# Designing a minibinder against a Leptospira SRPBCC family protein

The target was an SRPBCC family protein from Leptospira, possibly a single domain of it. Its site combined a largely hydrophobic helical surface with neighboring strands and loops.

Target sequence: MKFTVSIDIHKPLDFVIQTFDDPVNLKRWMKGLESFEPISGNPGQPGAKSKLTFNLNGRKMEMEETITVRNLPKEFSGTYEVGGIWNLVQNQFEALSPNLTRYTSVQEFRMKAPMKWFSLLLKPMFRKQSTQHLQSFKEFTESLES

Starting design, a 67-residue minibinder with three helices: RRSRDRDRDRDRDEDREDELEEIIRFAEENSNPALMFARLVDFIESSDPDPDDIEDVVQYLIDEFLQ

Structure prediction before any mutation:
Amino acid sequence: MKFTVSIDIHKPLDFVIQTFDDPVNLKRWMKGLESFEPISGNPGQPGAKSKLTFNLNGRKMEMEETITVRNLPKEFSGTYEVGGIWNLVQNQFEALSPNLTRYTSVQEFRMKAPMKWFSLLLKPMFRKQSTQHLQSFKEFTESLES
Amino acid sequence: RRSRDRDRDRDRDEDREDELEEIIRFAEENSNPALMFARLVDFIESSDPDPDDIEDVVQYLIDEFLQ
């Protein structure tokens, strides 16, 4: 199952990238994120693995990130594994003007039946959740003094 | 006294309603689809629901978040 979402951020591209690429910021904007722990590889580089721990409505969940592409300012991509779900996220950035940046998230999900079939029915909800994820980053980034 | 089991079907229905409510609250706080998928997979694996029950949960989530 695949989809793409995007949002426009009223900040220069270099500021958006600096904000996105700083791991100290992750817990400040990602809903429910409690910890981000490097497991292996060079942090922030392709092949690096990290454990993300979320707490949402009192439920703790662990997700493993593997960085696949680091080509900033254009792209930063990774794979995420949790509960038998495989998720590829390609984060893409483009300056629309000196003070306007477009952040596009290209996503792919793989899972087993029966959830594989129900994922198509839930696609609009997941697009909405992903847009909210981007909105949280936008709100955080725009709240900072540049 | 094995008669404690006479209310099992009712208790399972209440537990199921509580789990569905938890799924909704989780979905309201969550902005990560991979986590939402994992929560739903856990629901399926832990309760082994009929396909119609899975469709009902899916439809309820659609109605709650797209309305």

The structures and outcomes described here were computed, and no affinity was measured. Each trial made substitutions in the template, the best binder so far.

## Trial 1: R25D, M36A, E55R

Predicted affinity fell sharply with R25D, M36A and E55R. In helix 2, M36 had packed against target M125 and F126, whereas alanine only grazed F126 and Q129. D25 loosened helix 1's contact with target N57, while R55 in helix 3 still met target F118. Lost hydrophobic packing plausibly contributed, and the template stayed.

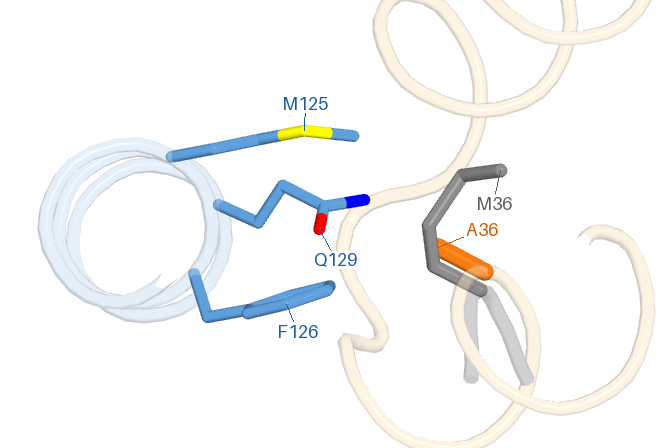
M36A near target M125, F126 and Q129, with the old side chain gray, the new one orange and target residues blue. The close-ups each come from a single predicted structure, whose polar contacts are dashed; only those that persist from model to model count as bonds in the text.

## Trial 2: R25L, F37V, R39W

R25L, F37V and R39W lowered predicted affinity and were discarded. In helix 2, valine covered less of the target than F37 had, losing F109 among others. W39 removed a positive charge beside target R59, but L25 scarcely reached target N57, and the binder's E22 lost its salt bridge to R59.

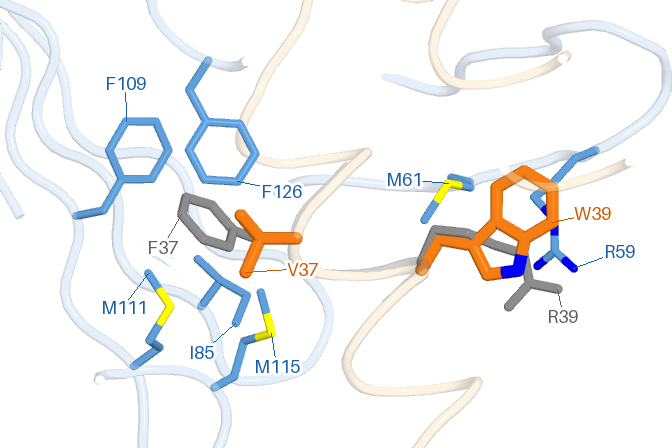
F37V and R39W with target R59, I85, F109 and F126.

## Trial 3: P33Y, M36H

P33Y and M36H brought a large fall in predicted affinity. No reliable binding pose emerged, and the template was retained. P33 had rested against target F109, F126 and Q129, so tyrosine may have been too bulky there, or histidine too polar to replace M36.

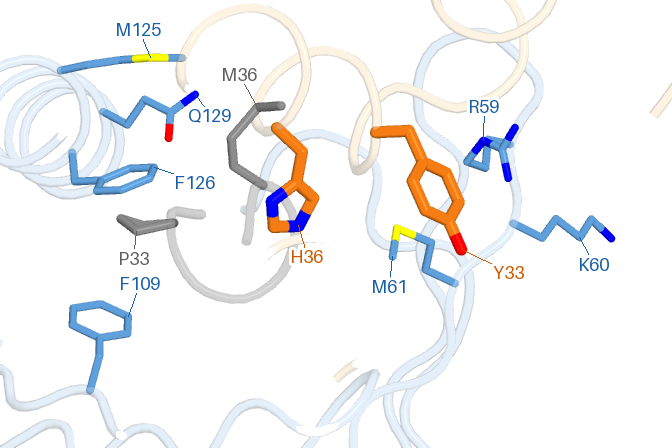
P33Y and M36H laid onto the earlier design's pose, with target F109, M125, F126 and Q129.

## Trial 4: E29Q, V58I

E29Q and V58I left predicted affinity essentially level and were not adopted. Q29 in helix 1 added a hydrogen bond to target N57 but lost packing against L56. In helix 3, isoleucine met the same target F118, L121 and L122 as valine had, suggesting room for either branched side chain.

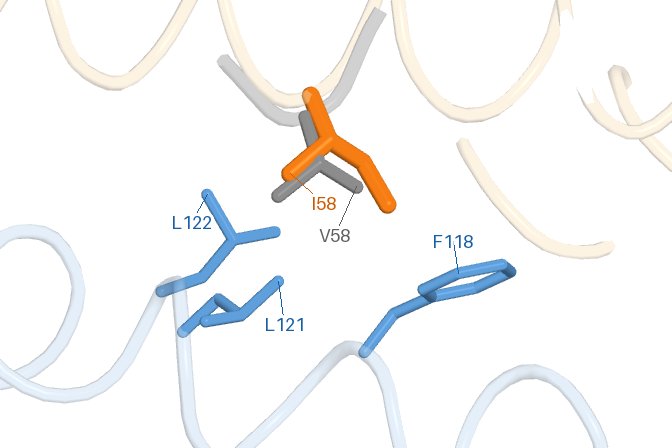
V58I beside target F118, L121 and L122.

## Trial 5: N30T, R39Y, I62V

Predicted affinity rose with N30T, R39Y and I62V, and all three entered the template. Tyrosine kept R39's packing against target R59 without the repulsion between like charges. V62 in helix 3 exchanged target L121 for M125 while retaining L122, and T30 touched target L56 more lightly than asparagine had. Charge relief may have helped, although it had not sufficed in trial 2.

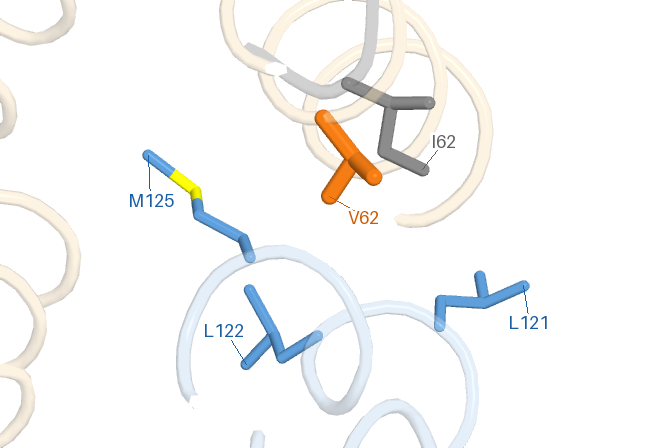
I62V beside target L121, L122 and M125.

## Trial 6: F26L, I54A, E55D

The combination of F26L, I54A and E55D reduced predicted affinity steeply and was dropped. In helix 1, F26 had lain against target L56, R59 and M61, but leucine packed against N57 instead. The shorter A54 and D55 both lost hold of target F118, so two separate patches gave up packing.

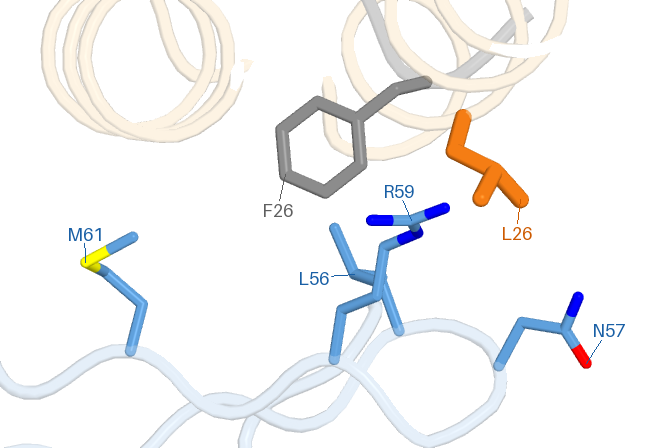
F26L with target L56, N57, R59 and M61.

## Trial 7: F26L, L35Y, E55L

With F26L, L35Y and E55L, predicted affinity fell heavily, leaving the template in place. The variant had no dependable pose. L35 in helix 2 had nestled against target F54, M61 and M63, where a larger, hydroxyl-bearing ring may have fitted poorly. Losing F26 and E55 could also have contributed.

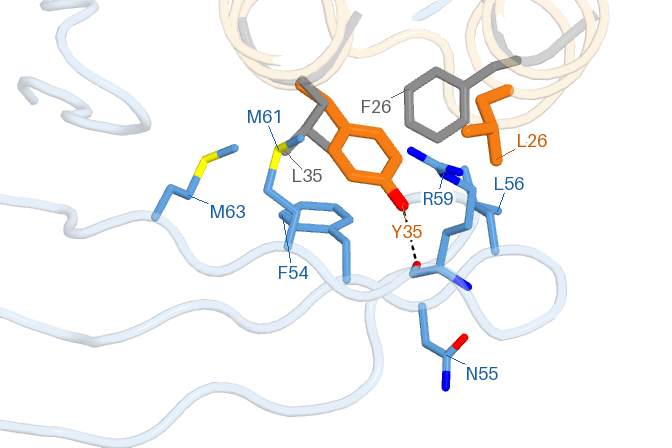
L35Y and F26L with target F54, L56, M61 and M63.

## Trial 8: V41T, I44V

V41T and I44V caused a large drop in predicted affinity and were set aside. Both lay in helix 2 near target M115. Threonine brought a hydroxyl to this greasy surface, and V44 only brushed the methionine that I44 had packed against. These modest contact changes did not readily explain so large a fall.

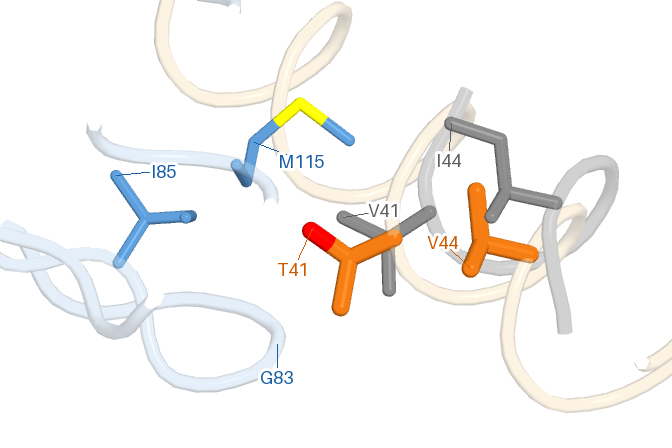
V41T and I44V near target G83, I85 and M115.

## Trial 9: F26E, F37L, E55S

Predicted affinity dropped far below the template's with F26E, F37L and E55S, so none was kept. E26 traded the ring's broad packing for contact with target N57, including a hydrogen bond. L37 lost target M111 and L122, and S55 lost target L121. Removing F26 had again accompanied a large fall, though never on its own.

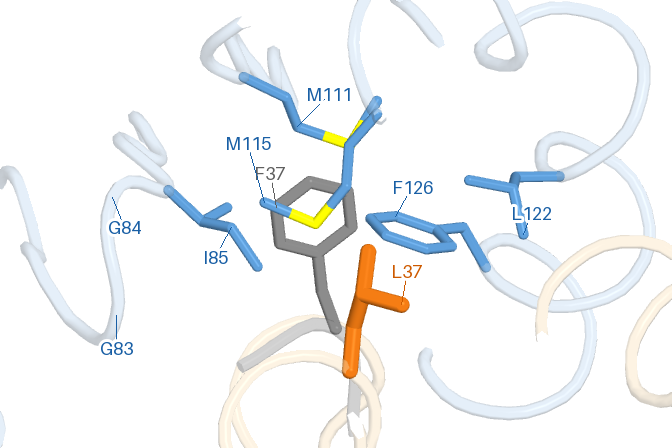
F37L with target I85, M111, M115, L122 and F126.

## Trial 10: R25W, S31H, F65N

R25W, S31H and F65N lowered predicted affinity, and the template stood. W25 gained packing on target L56 and N57, and H31, in the loop after helix 1, added a hydrogen bond to target S136. In helix 3, however, N65 kept only target M125, losing F65's contacts with K128 and Q129.

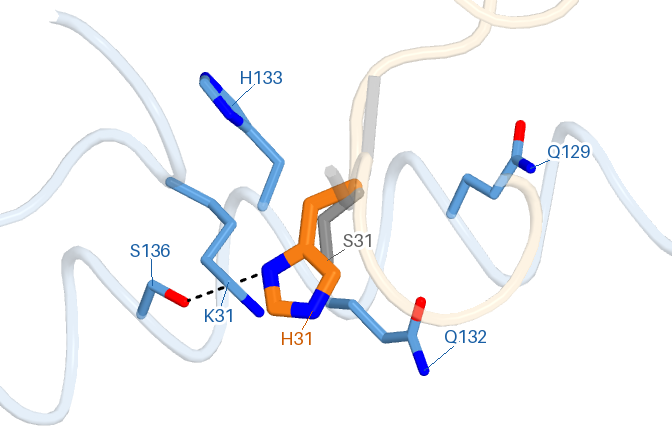
S31H near target K31, Q132, H133 and S136.

## Trial 11: A27G, F37G

A27G and F37G raised predicted affinity, and both joined the template. G27 preserved alanine's backbone hydrogen bond to target Q129, while G37 gave up nearly all the ring's packing. Elsewhere, binder S31 gained a backbone hydrogen bond to target H133, V41 packed against target M115, and E45 formed a salt bridge with target K112. Removing bulk may have let the binder settle differently, but neither glycine was tested alone.

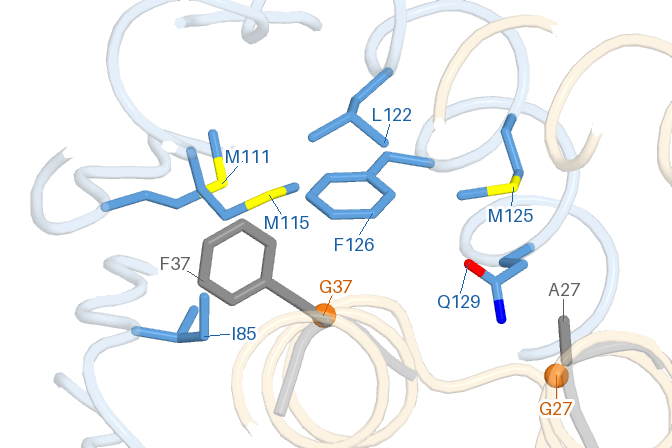
F37G and A27G with target I85, M115, F126 and Q129.

## Trial 12: S31Q, A34G, F65V

Predicted affinity barely moved with S31Q, A34G and F65V, which were not carried forward. Q31 exchanged serine's backbone hydrogen bond to target H133 for a hydrogen bond to S136. G34 in helix 2, like alanine, touched the target only lightly. V65 retained packing on target M125 and the backbone hydrogen bond to K128.

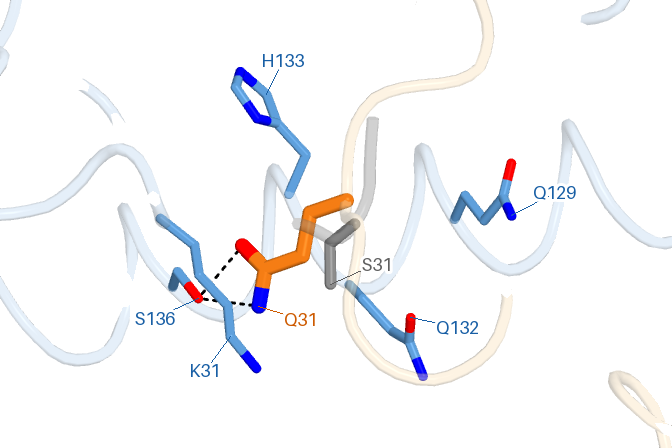
S31Q near target K31, Q132, H133 and S136.

## Trial 13: E28L, G37W, D42R

A steep fall in predicted affinity followed E28L, G37W and D42R, and they were discarded. W37 made extensive hydrophobic contacts where glycine had made few, yet binder F26 lost target R59 and M61, suggesting a displaced helix 1. R42 in helix 2 gave up aspartate's salt bridge to target R59, and L28 lost a faint contact with target Q132.

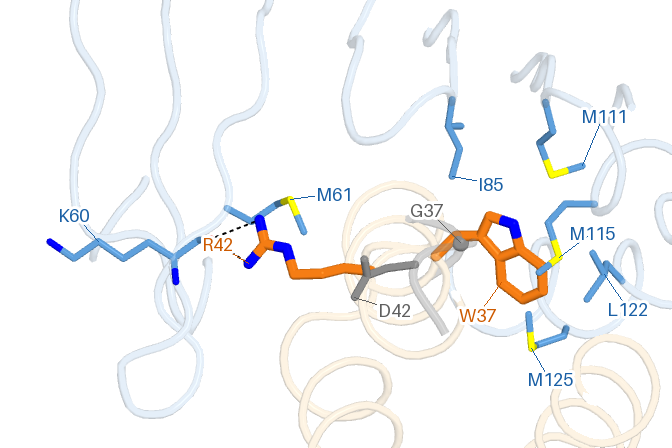
G37W and D42R with target K60, M61, I85, M115 and L122.

## Trial 14: E28F, D42R

E28F and D42R also reduced predicted affinity, though less severely, and the template stayed. Position 28 in helix 1 remained marginal to the interface. R42 replaced the salt bridge with a like charge beside target R59, making repulsion a likely cause.

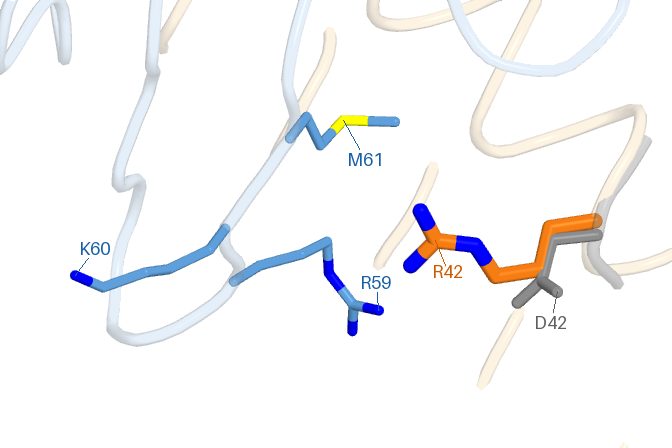
D42R beside target R59, K60 and M61.

## Trial 15: S31Q, A34G

Predicted affinity fell with S31Q and A34G, so neither was kept. Q31 again reached target S136, and G34 made little contact, but binder E45 lost its salt bridge to target K112. Trial 12 had differed only by including F65V, which suggested that valine was acceptable at position 65, or even helpful alongside this pair.

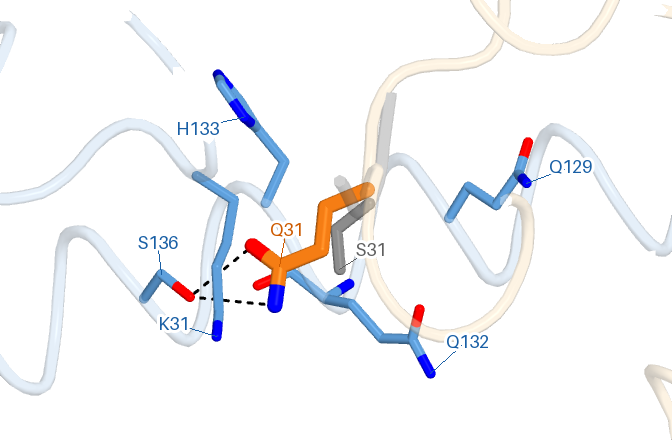
S31Q with target K31, Q129, Q132, H133 and S136.

## Trial 16: S31Q, N32S, I44V

S31Q, N32S and I44V made no appreciable difference to predicted affinity, and the template stood. Q31 bonded to target S136 once more, while S32 in the loop remained as peripheral as asparagine. V44 packed against target P114 and M115, which isoleucine had only grazed in this template, so valine was not invariably harmful there.

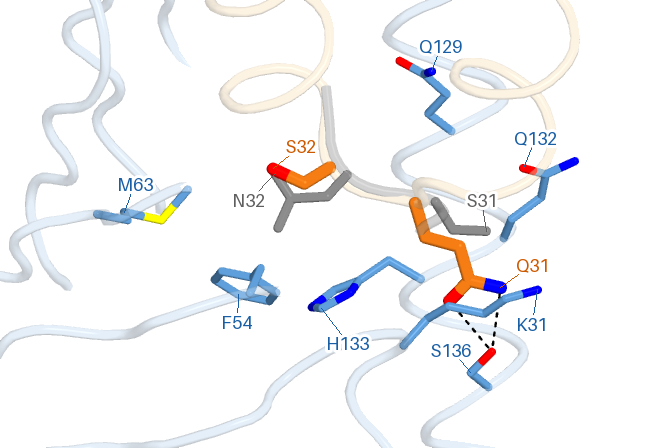
S31Q and N32S near target M63, Q129, H133 and S136.

## What the target wants from a binder

The best design came from trial 11 and carried A27G, N30T, F37G, R39Y and I62V. Its modelled interface was confident, and its predicted affinity was far above that of the start.

Final design: RRSRDRDRDRDRDEDREDELEEIIRFGEETSNPALMGAYLVDFIESSDPDPDDIEDVVQYLVDEFLQ

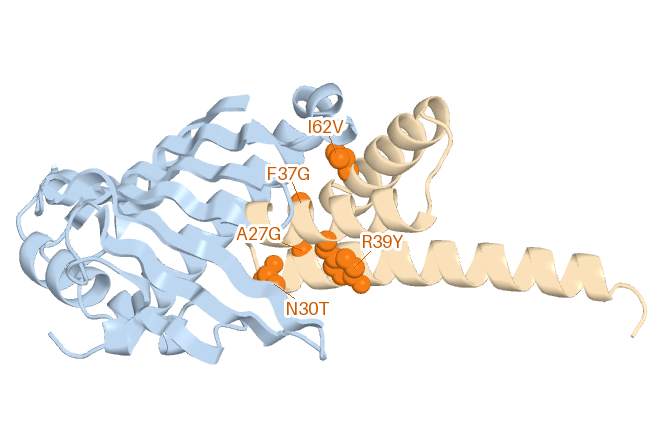
The whole final complex, with the target pale blue, the binder pale orange and side chains that differ from the start as orange spheres.

The predictions favored keeping the binder's aromatic F26 against target L56, R59 and M61, compact P33 against F109 and F126, and aliphatic L35 against F54, M61 and M63. Along the target's helical surface they favored hydrophobic side chains: binder M36 on M125, L40 and V41 on M115, I54 and V58 on F118, V62 on L122, and phenylalanine or possibly valine at position 65 on M125.

Around target R59, the preferred binder residues were acidic D42 and neutral Y39, while binder E45 paired with target K112. Glycines at binder positions 27 and 37 did well together, so more contact was not always better. The predictions argued against positive charge near R59, added bulk at positions 33 and 35, tryptophan at 37, and small or polar replacements at 26, 36 and 54. Because substitutions were tested in groups, these preferences remained inferences.